# Reading a nanobody interface with an archaeal DUF1905 protein

Target, a DUF1905 domain-containing protein from Archaeoglobus fulgidus: MKIVKPGRIWYKRTKKGELIPEKLLVDLPRTLSGKYSSVHAEIVYHGGSLLREGTVWNEKTAEVYIPVSIAKEMPGDEVEAEIQANGGELKVRFVVR

Starting nanobody: QVQLQESGGGLVQAGGSLRLSCTVSGRTLSTDYTGWFRQAAGKGREFVAAMSRNGKETYHTDSVKGRFTISKDSAKNTMYLQMNSLKPEDTAVYYCAHEYNLIYDGIEYFEVNWGQGTQVTVSS

In silico complex, binder last:
């Protein structure tokens, strides 16, 4: 089953005052809430894509940290999250536009 | 809802100056900072400058320090970015940003609302 929902970008401010994208998040549908502690994430952006392990916190939110090497290359503020559960695995493909 | 509208972009020769404006309208939900980002063709959107809510603290990315100045006029509900000594590397779409702070697990994070963008092109 594949579910598509809007995702979010959370930023952090550096000690020098810069605002840098730090992580991508999506709230899981109720049917998947509480069933997973980790997520296999794919981050898709203008510069390409990469796979990264993320976590599920508060029993309902899947998140993945954005590698510092690509953080300043993230294209914009639109995030689409494609959520798939397959047996014991939770996968989320974050498309950042 | 908060709406942001940029203006003041255009074509300018290297060494020149431009002043960008961002007019804010609608209800403000919650803000920590106002700021500017930019996005060059084929690149990600990068932070340029920010100003604290009370206007007393400003931040600028290293590549624009001493050249760009962020300011605001609360009576006109308008933010500004004064850009001096422009370089071809400053060519980008510039977006004004309305930042919302969030505290999670003792850590401060932010979400951002964006304007539509205004193109700045600096020719050599």
């Amino acid at each position: 089953m594949k579910i598509v929902k809007p995702g979010r970008i959370w930023y952090k401010r550096t000690k020098k005052g810069e605002l840098i994208p730090e992580k991508l998040l999506v709230d899981l549908p109720r049917t998947l809430s509480g069933k997973y502690s980790s997520v296999h994430a794919e981050i898709v952006y203008h510069g390409g894509s990469l796979l990264r392990e993320g976590t599920v916190w508060n029993e309902k939110t899947a998140e993945v940290y954005i590698p510092v090497s690509i953080a300043k290359e993230m294209p914009g503020d639109e995030v689409e999250a494609e959520i798939q559960a397959n047996g014991g695995e939770l996968k989320v493909r974050f498309v950042v536009r | 809802q908060v709406q942001l509208q940029e203006s003041g972009g255009g074509l300018v020769q290297a060494g020149g100056s431009l002043r960008l404006s961002c007019t804010v309208s609608g209800r403000t939900l919650s803000t920590d900072y106002t700021g500017w980002f930019r996005q060059a063709a084929g690149k990600g959107r990068e932070f340029v400058a920010a100003m604290s809510r009370n206007g007393k603290e400003t931040y600028h990315t290293d590549s624009v320090k001493g050249r760009f100045t962020i300011s605001k006029d609360s009576a006109k509900n308008t933010m500004y970015l004064q850009m001096n000594s422009l370089k071809p590397e400053d060519t980008a779409v510039y977006y004004c940003a309305h930042e919302y702070n969030l505290i999670y697990d003792g850590i401060e994070y932010f979400e951002v609302n964006w304007g539509q963008g205004t193109q700045v092109t600096v020719s050599s």

The site centered on the target's strand from Arg8 to Arg13, with neighboring residues including Leu19, Lys23 and Trp57. The nanobody met it through its CDR loops and part of its framework. Numbering runs sequentially along each chain, without an antibody scheme.

Every structure and outcome here was computed rather than measured, so each judgment of binding is a prediction from a modeled interface. Each variant was compared with the working design, the best one up to that point.

## CDR1 and CDR3 along the target strand

The first variant changed the binder's tyrosine 33, in CDR1, to arginine. The tyrosine had rested against target Arg13. This variant ranked far worse and could not be placed confidently on the target. A positive charge beside Arg13 was probably a poor substitute for an aromatic face.

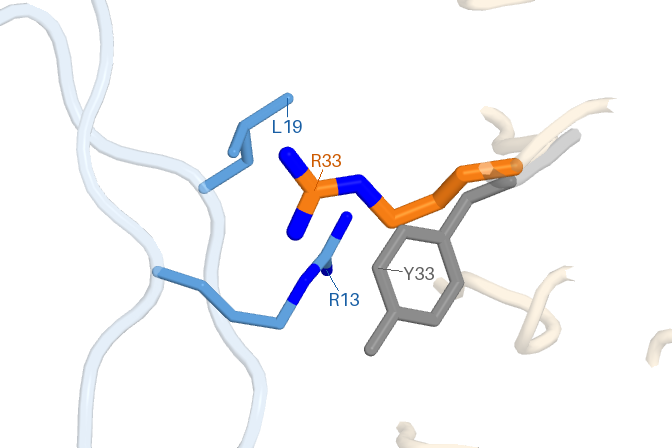
Tyrosine 33 to arginine, laid onto the earlier pose near target Arg13 and Leu19, with the old side chain gray, the new one orange and target residues blue. Dashes in these pictures mark polar contacts in a single prediction; the discussion ignores those that don't recur across predictions.

Next, tyrosine 33 to phenylalanine was paired with tyrosine 104 to threonine, altering the Arg13 contact and a CDR3 residue that lay against target Trp10 and Trp57. The calculation strongly disfavored the pair and gave no reliable pose. Threonine may have been too short to span both tryptophans, though the lost hydroxyl at 33 could also have mattered.

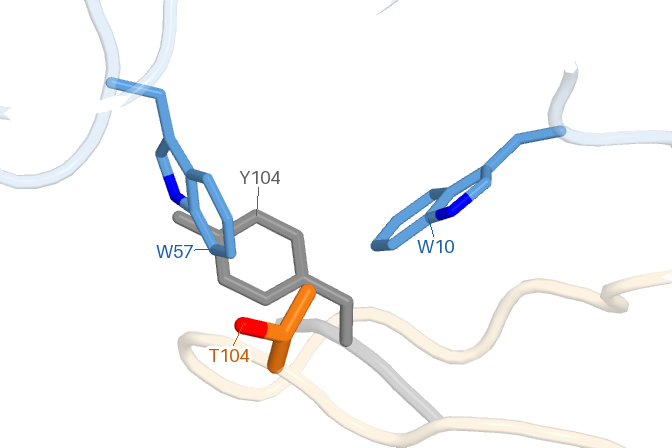
Tyrosine 104 to threonine, with target Trp10 and Trp57.

Three CDR3 mutations then came together: tyrosine 104 to valine, phenylalanine 110 to tyrosine and glutamate 111 to alanine. Besides the tryptophan contacts at 104, these involved Phe110, which touched target Tyr11 and Leu19 and made a backbone hydrogen bond with Tyr11, and Glu111, which formed a salt bridge with target Arg8 and a hydrogen bond to Trp10. The set was predicted to be very damaging, leaving the pose uncertain. Shortening both residues beside Trp10 was a plausible cause.

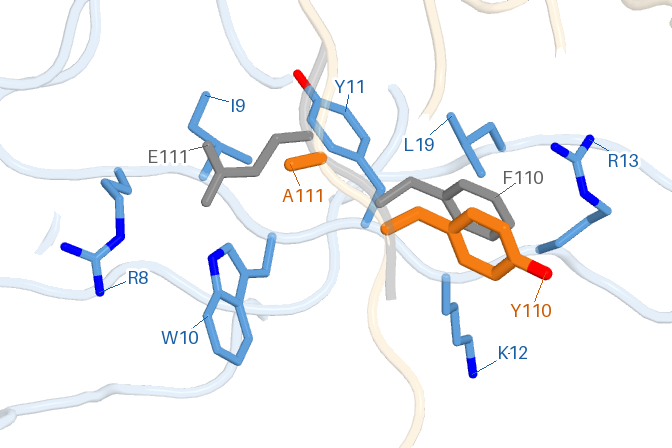
Phenylalanine 110 to tyrosine and glutamate 111 to alanine, with target Arg8 through Arg13 and Leu19.

Another variant combined tyrosine 33 to leucine, tyrosine 109 to aspartate and phenylalanine 110 to asparagine. Tyr109 had lain against target Trp10, Lys12 and Lys23, while the other two covered Arg13, Tyr11 and Leu19. It ranked far worse, with no dependable binding geometry. Losing three rings at once likely removed too much packing surface.

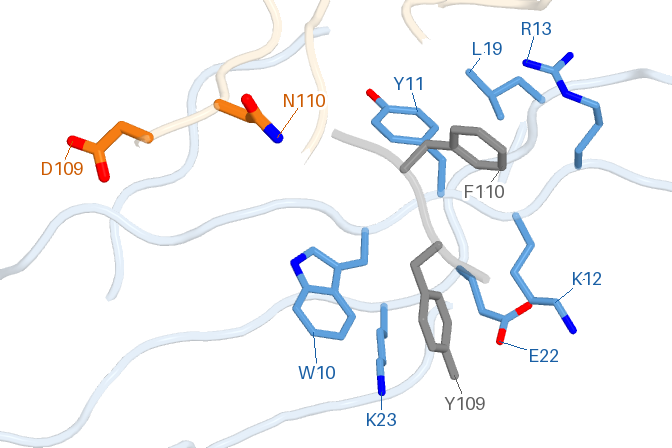
Tyrosine 109 to aspartate and phenylalanine 110 to asparagine, laid onto the earlier pose near target Trp10, Tyr11, Leu19 and Lys23.

Tyrosine 109 to valine altered the contact with target Trp10 and the two lysines on its own. It was computed to be unfavorable. The nanobody adopted a different pose, with Val109 against target Val68, suggesting that the ring had helped hold the original arrangement.

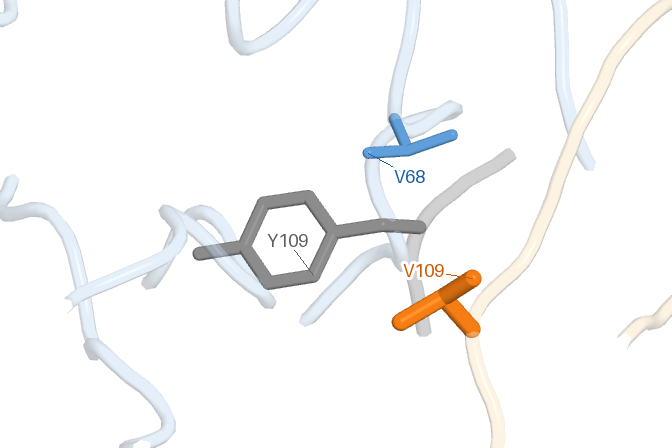
Tyrosine 109 to valine near target Val68, with the old binder laid onto the new pose.

## CDR3 beside the target's tryptophans

Tyrosine 104 to arginine, at target Trp10 and Trp57, was tried with phenylalanine 110 to isoleucine, at Tyr11 and Leu19. The calculation favored this variant, and it became the working design.

Arg104 kept both tryptophan contacts and added a salt bridge with target Glu63, despite the nearby positive charge of Lys23. Ile110 retained the backbone bond and packing, and also reached Arg13. Elsewhere, binder Asp105 gained a hydrogen bond to Trp57, while Glu111 lost its bond to Trp10. Arginine can lie along aromatic rings while pairing with an acid, which may explain the gain, although neither mutation was tested alone.

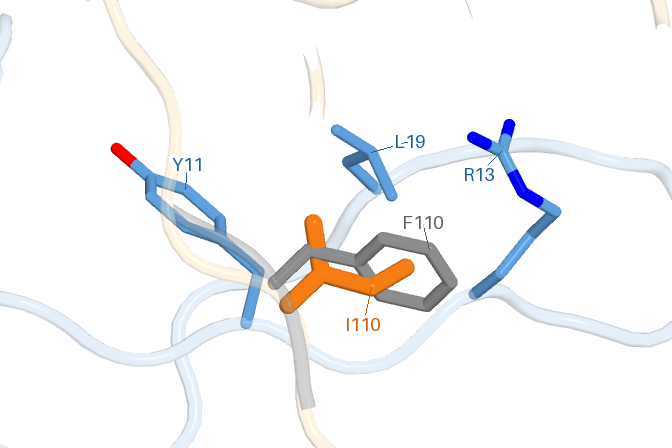
Phenylalanine 110 to isoleucine, with target Tyr11, Arg13 and Leu19.

Glutamate 99 to tyrosine and arginine 104 to methionine replaced the CDR3 residues that formed salt bridges with target Arg13 and Glu63, respectively. The result ranked worse. Tyr99 touched Arg13 and Leu19 and hydrogen-bonded to the target's Gly17 backbone, while Met104 still covered both tryptophans. These contacts apparently could not repay the loss of two charge pairs.

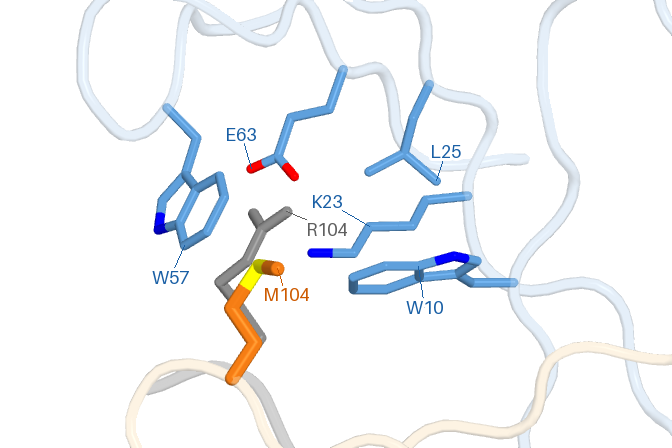
Arginine 104 to methionine, with target Trp10, Lys23, Trp57 and Glu63.

Arginine 104 to threonine came next, with glutamate 111 to serine. Both original residues touched target Trp10, and the arginine also reached Trp57 and Glu63. This pair was predicted to be damaging. Each replacement only grazed Trp10, so insufficient reach was the likely problem.

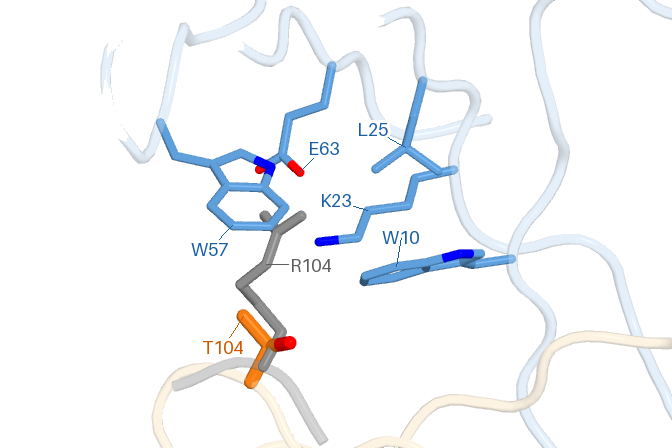
Arginine 104 to threonine, with target Trp10, Lys23, Trp57 and Glu63.

## Around target Arg13 and Leu19

In CDR2, alanine 50, which scarcely met target Arg13, was mutated to leucine. This was computed to be favorable and was carried forward. Leu50 made little contact itself. Elsewhere, binder Glu111 regained its Arg8 salt bridge and Trp10 hydrogen bond, and Phe47 gained a backbone bond to target Glu18, while some packing was lost. Any benefit was probably indirect.

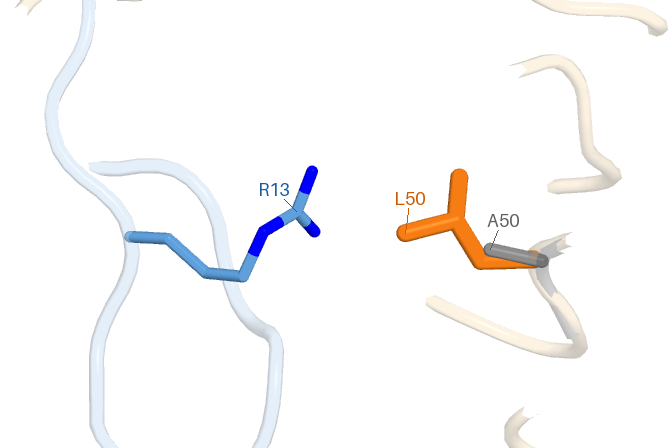
Alanine 50 to leucine near target Arg13, with the old binder laid onto the new pose.

The following variant combined leucine 29 to serine, leucine 50 back to alanine and isoleucine 110 to tyrosine. Leu29, in CDR1, had no steady target contact, Leu50 brushed Arg13, and Ile110 lay against Tyr11 and Arg13. It ranked better and became the working design.

Tyr110 kept the backbone bond to Tyr11 and packed against Leu19. Binder Tyr33 and Tyr59 gained contact with Arg13, and Phe47 with Leu19, although Phe47's bond to Glu18 was lost. Ser29 stayed clear of the target. Better packing around Arg13 and Leu19 may have helped, but no single mutation could take the credit.

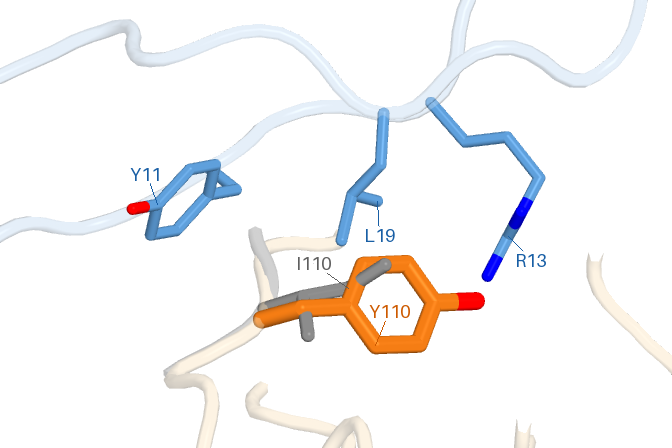
Isoleucine 110 to tyrosine, with target Tyr11, Arg13 and Leu19.

## The CDR3 strand and its neighbors

Glutamate 108, in faint contact with target Lys12, was changed to valine, together with tyrosine 110 to histidine at Tyr11 and Leu19. The variant was strongly disfavored by the calculation, and no trustworthy pose emerged. The smaller, more polar histidine may have suited Leu19 poorly, though removing an acid near Lys12 could have contributed.

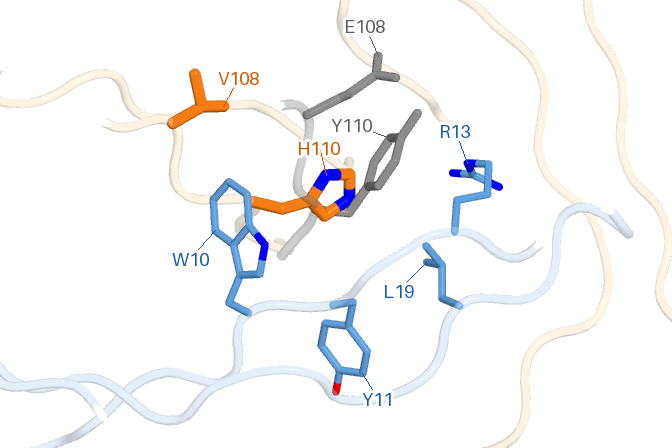
Tyrosine 110 to histidine and glutamate 108 to valine, with target Trp10, Tyr11, Arg13 and Leu19.

Aspartate 105 to asparagine, tyrosine 110 to phenylalanine and glutamate 111 to glutamine changed the partners of target Trp57, of Tyr11 and Leu19, and of Arg8 and Trp10, respectively. The combination was predicted to be tolerated, ranking about the same, and was not retained. Asn105 lost the Trp57 hydrogen bond, but Phe110 preserved the contacts at its position and Gln111 hydrogen-bonded to both Arg8 and Trp10. Similar shapes evidently preserved most of the fit.

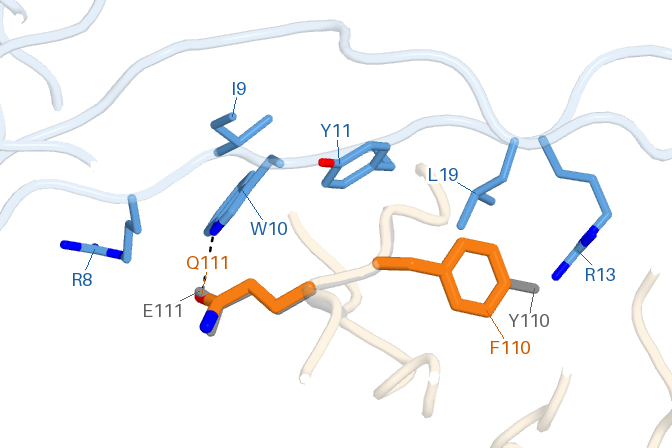
Tyrosine 110 to phenylalanine and glutamate 111 to glutamine, with target Arg8, Trp10, Tyr11 and Leu19.

Tyrosine 59 to glutamate, arginine 104 to alanine and valine 112 to isoleucine were then combined. Tyr59, in CDR2, had touched target Arg13 and Gly17, Arg104 the tryptophans and Glu63, and Val112 Tyr11. The outcome was computed to be highly unfavorable. Glu59 kept only Gly17, Ala104 kept only Trp10, and binder Asp105 lost its bond to Trp57. These losses probably outweighed the contact Ile112 added with Leu19.

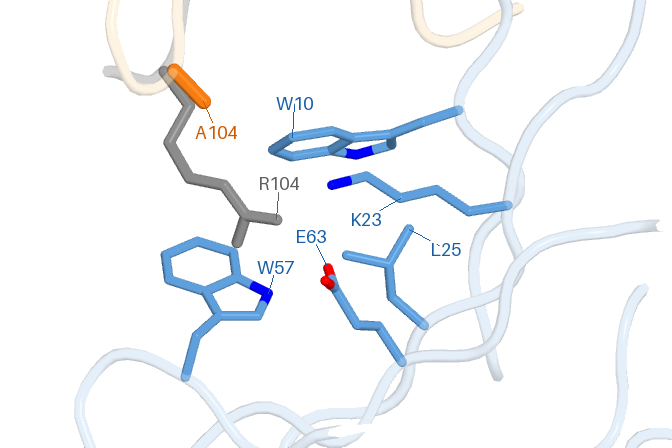
Arginine 104 to alanine, with target Trp10, Lys23, Trp57 and Glu63.

Valine 112, against target Tyr11, was next mutated alone to histidine. This ranked far worse. His112 still touched Tyr11 and neighboring residues gained some packing, while binder Asp105 lost its Trp57 bond. The contacts did not readily explain so large a drop; a bulkier polar ring may have fitted poorly here.

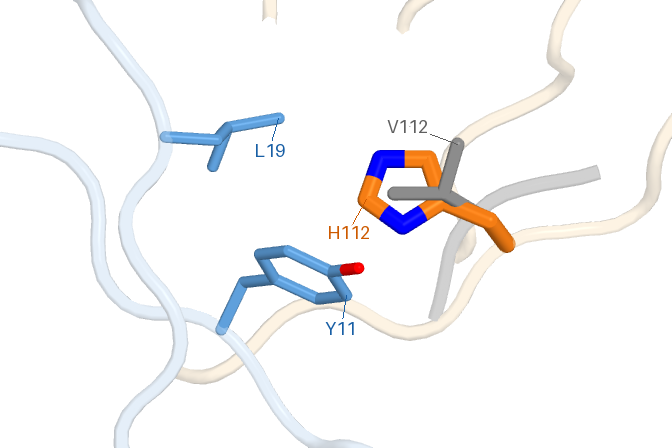
Valine 112 to histidine, with target Tyr11 and Leu19.

Tyrosine 33 to threonine and arginine 104 to serine altered the contact with target Arg13 and those with Trp10, Trp57 and Glu63. The calculation strongly disfavored them and could not settle on a pose. Two short side chains probably left both patches poorly covered.

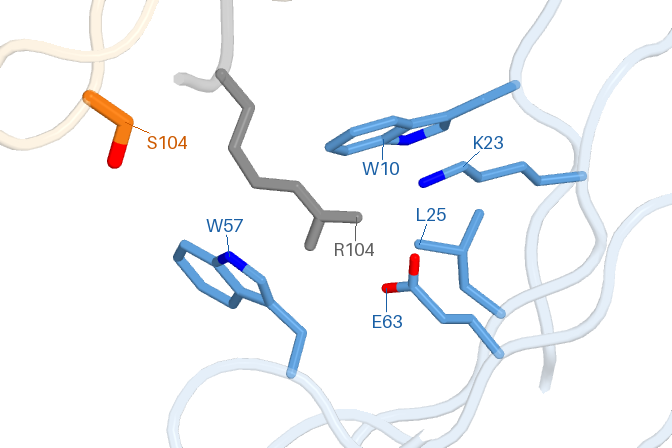
Arginine 104 to serine, laid onto the earlier pose near target Trp10, Lys23, Trp57 and Glu63.

Tyrosine 109, now lying against target Trp10 and Lys23, was changed to proline. The mutation was predicted to be severely damaging, with no convincing pose. Proline removed the aromatic ring and may also have distorted the backbone beside residue 110's bond to target Tyr11.

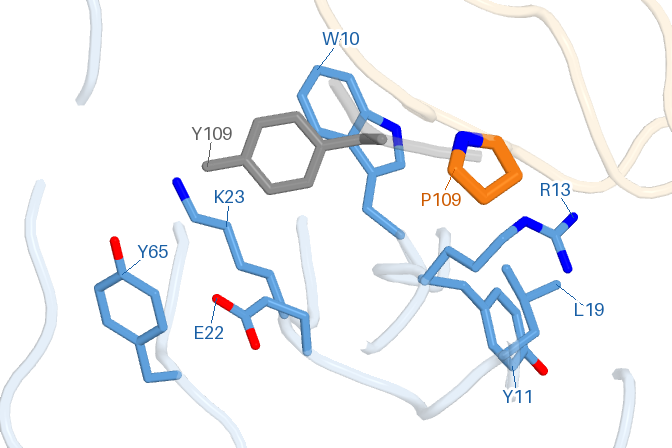
Tyrosine 109 to proline, laid onto the earlier pose near target Trp10, Tyr11, Lys23 and Tyr65.

The same tyrosine 109 to proline mutation was also combined with alanine 50 to serine and tyrosine 59 to aspartate, at CDR2 positions that respectively brushed target Arg13 and lay against Arg13 and Gly17. This variant ranked far worse and lacked a reliable pose. Proline alone had done as much, so little could be inferred about the CDR2 mutations.

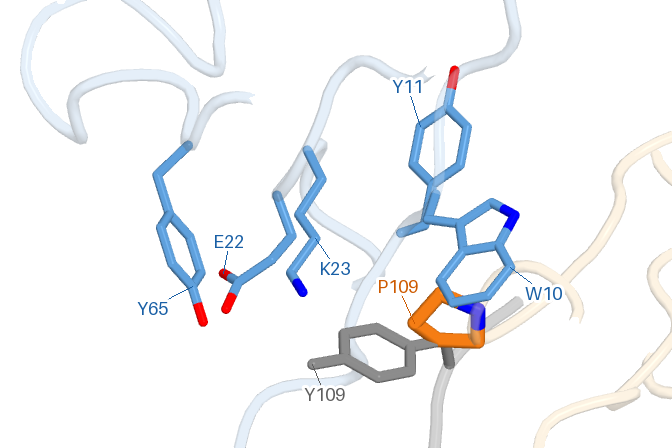
Tyrosine 109 to proline in the triple variant, laid onto the earlier pose near target Trp10, Tyr11 and Lys23.

## What the target asked of a binder

The best design overall carried leucine 29 to serine, tyrosine 104 to arginine and phenylalanine 110 to tyrosine. It ranked far better than the start, with a confidently predicted interface.

Final nanobody: QVQLQESGGGLVQAGGSLRLSCTVSGRTSSTDYTGWFRQAAGKGREFVAAMSRNGKETYHTDSVKGRFTISKDSAKNTMYLQMNSLKPEDTAVYYCAHEYNLIRDGIEYYEVNWGQGTQVTVSS

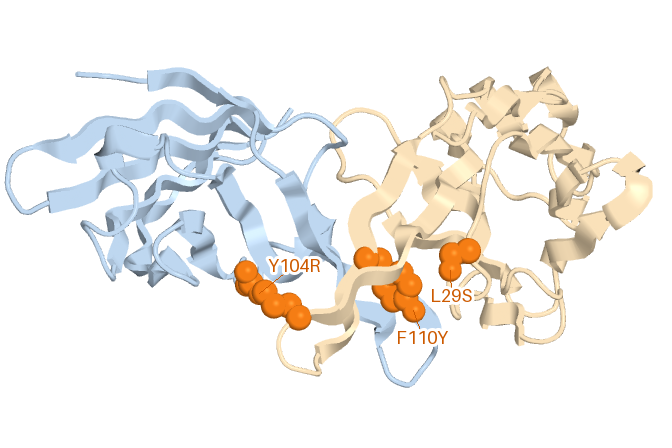
The whole final complex, with the target pale blue, the binder pale orange and side chains differing from the start as orange spheres.

The predictions favored a CDR3 that paired its backbone with target Tyr11 and surrounded Trp10 with substantial side chains. They supported tyrosine at binder position 109 and arginine at 104, which reached both tryptophans and Glu63. Position 110 accepted tyrosine, phenylalanine or isoleucine, while 111 suited glutamate or glutamine, long enough to bond to Arg8 and Trp10. Compact valine was preferred at 112.

Around target Arg13, the favored designs kept binder Tyr33, Tyr59 and Glu99. Framework contacts, including Phe37 and Phe47 on target Leu19 and Asp62 with Lys16, were present but never tested by mutation.

The predictions argued against arginine at 33, valine or proline at 109, and histidine at 112. Short residues at 104 and asparagine or histidine at 110 also looked best avoided, although that evidence came only from combined mutations.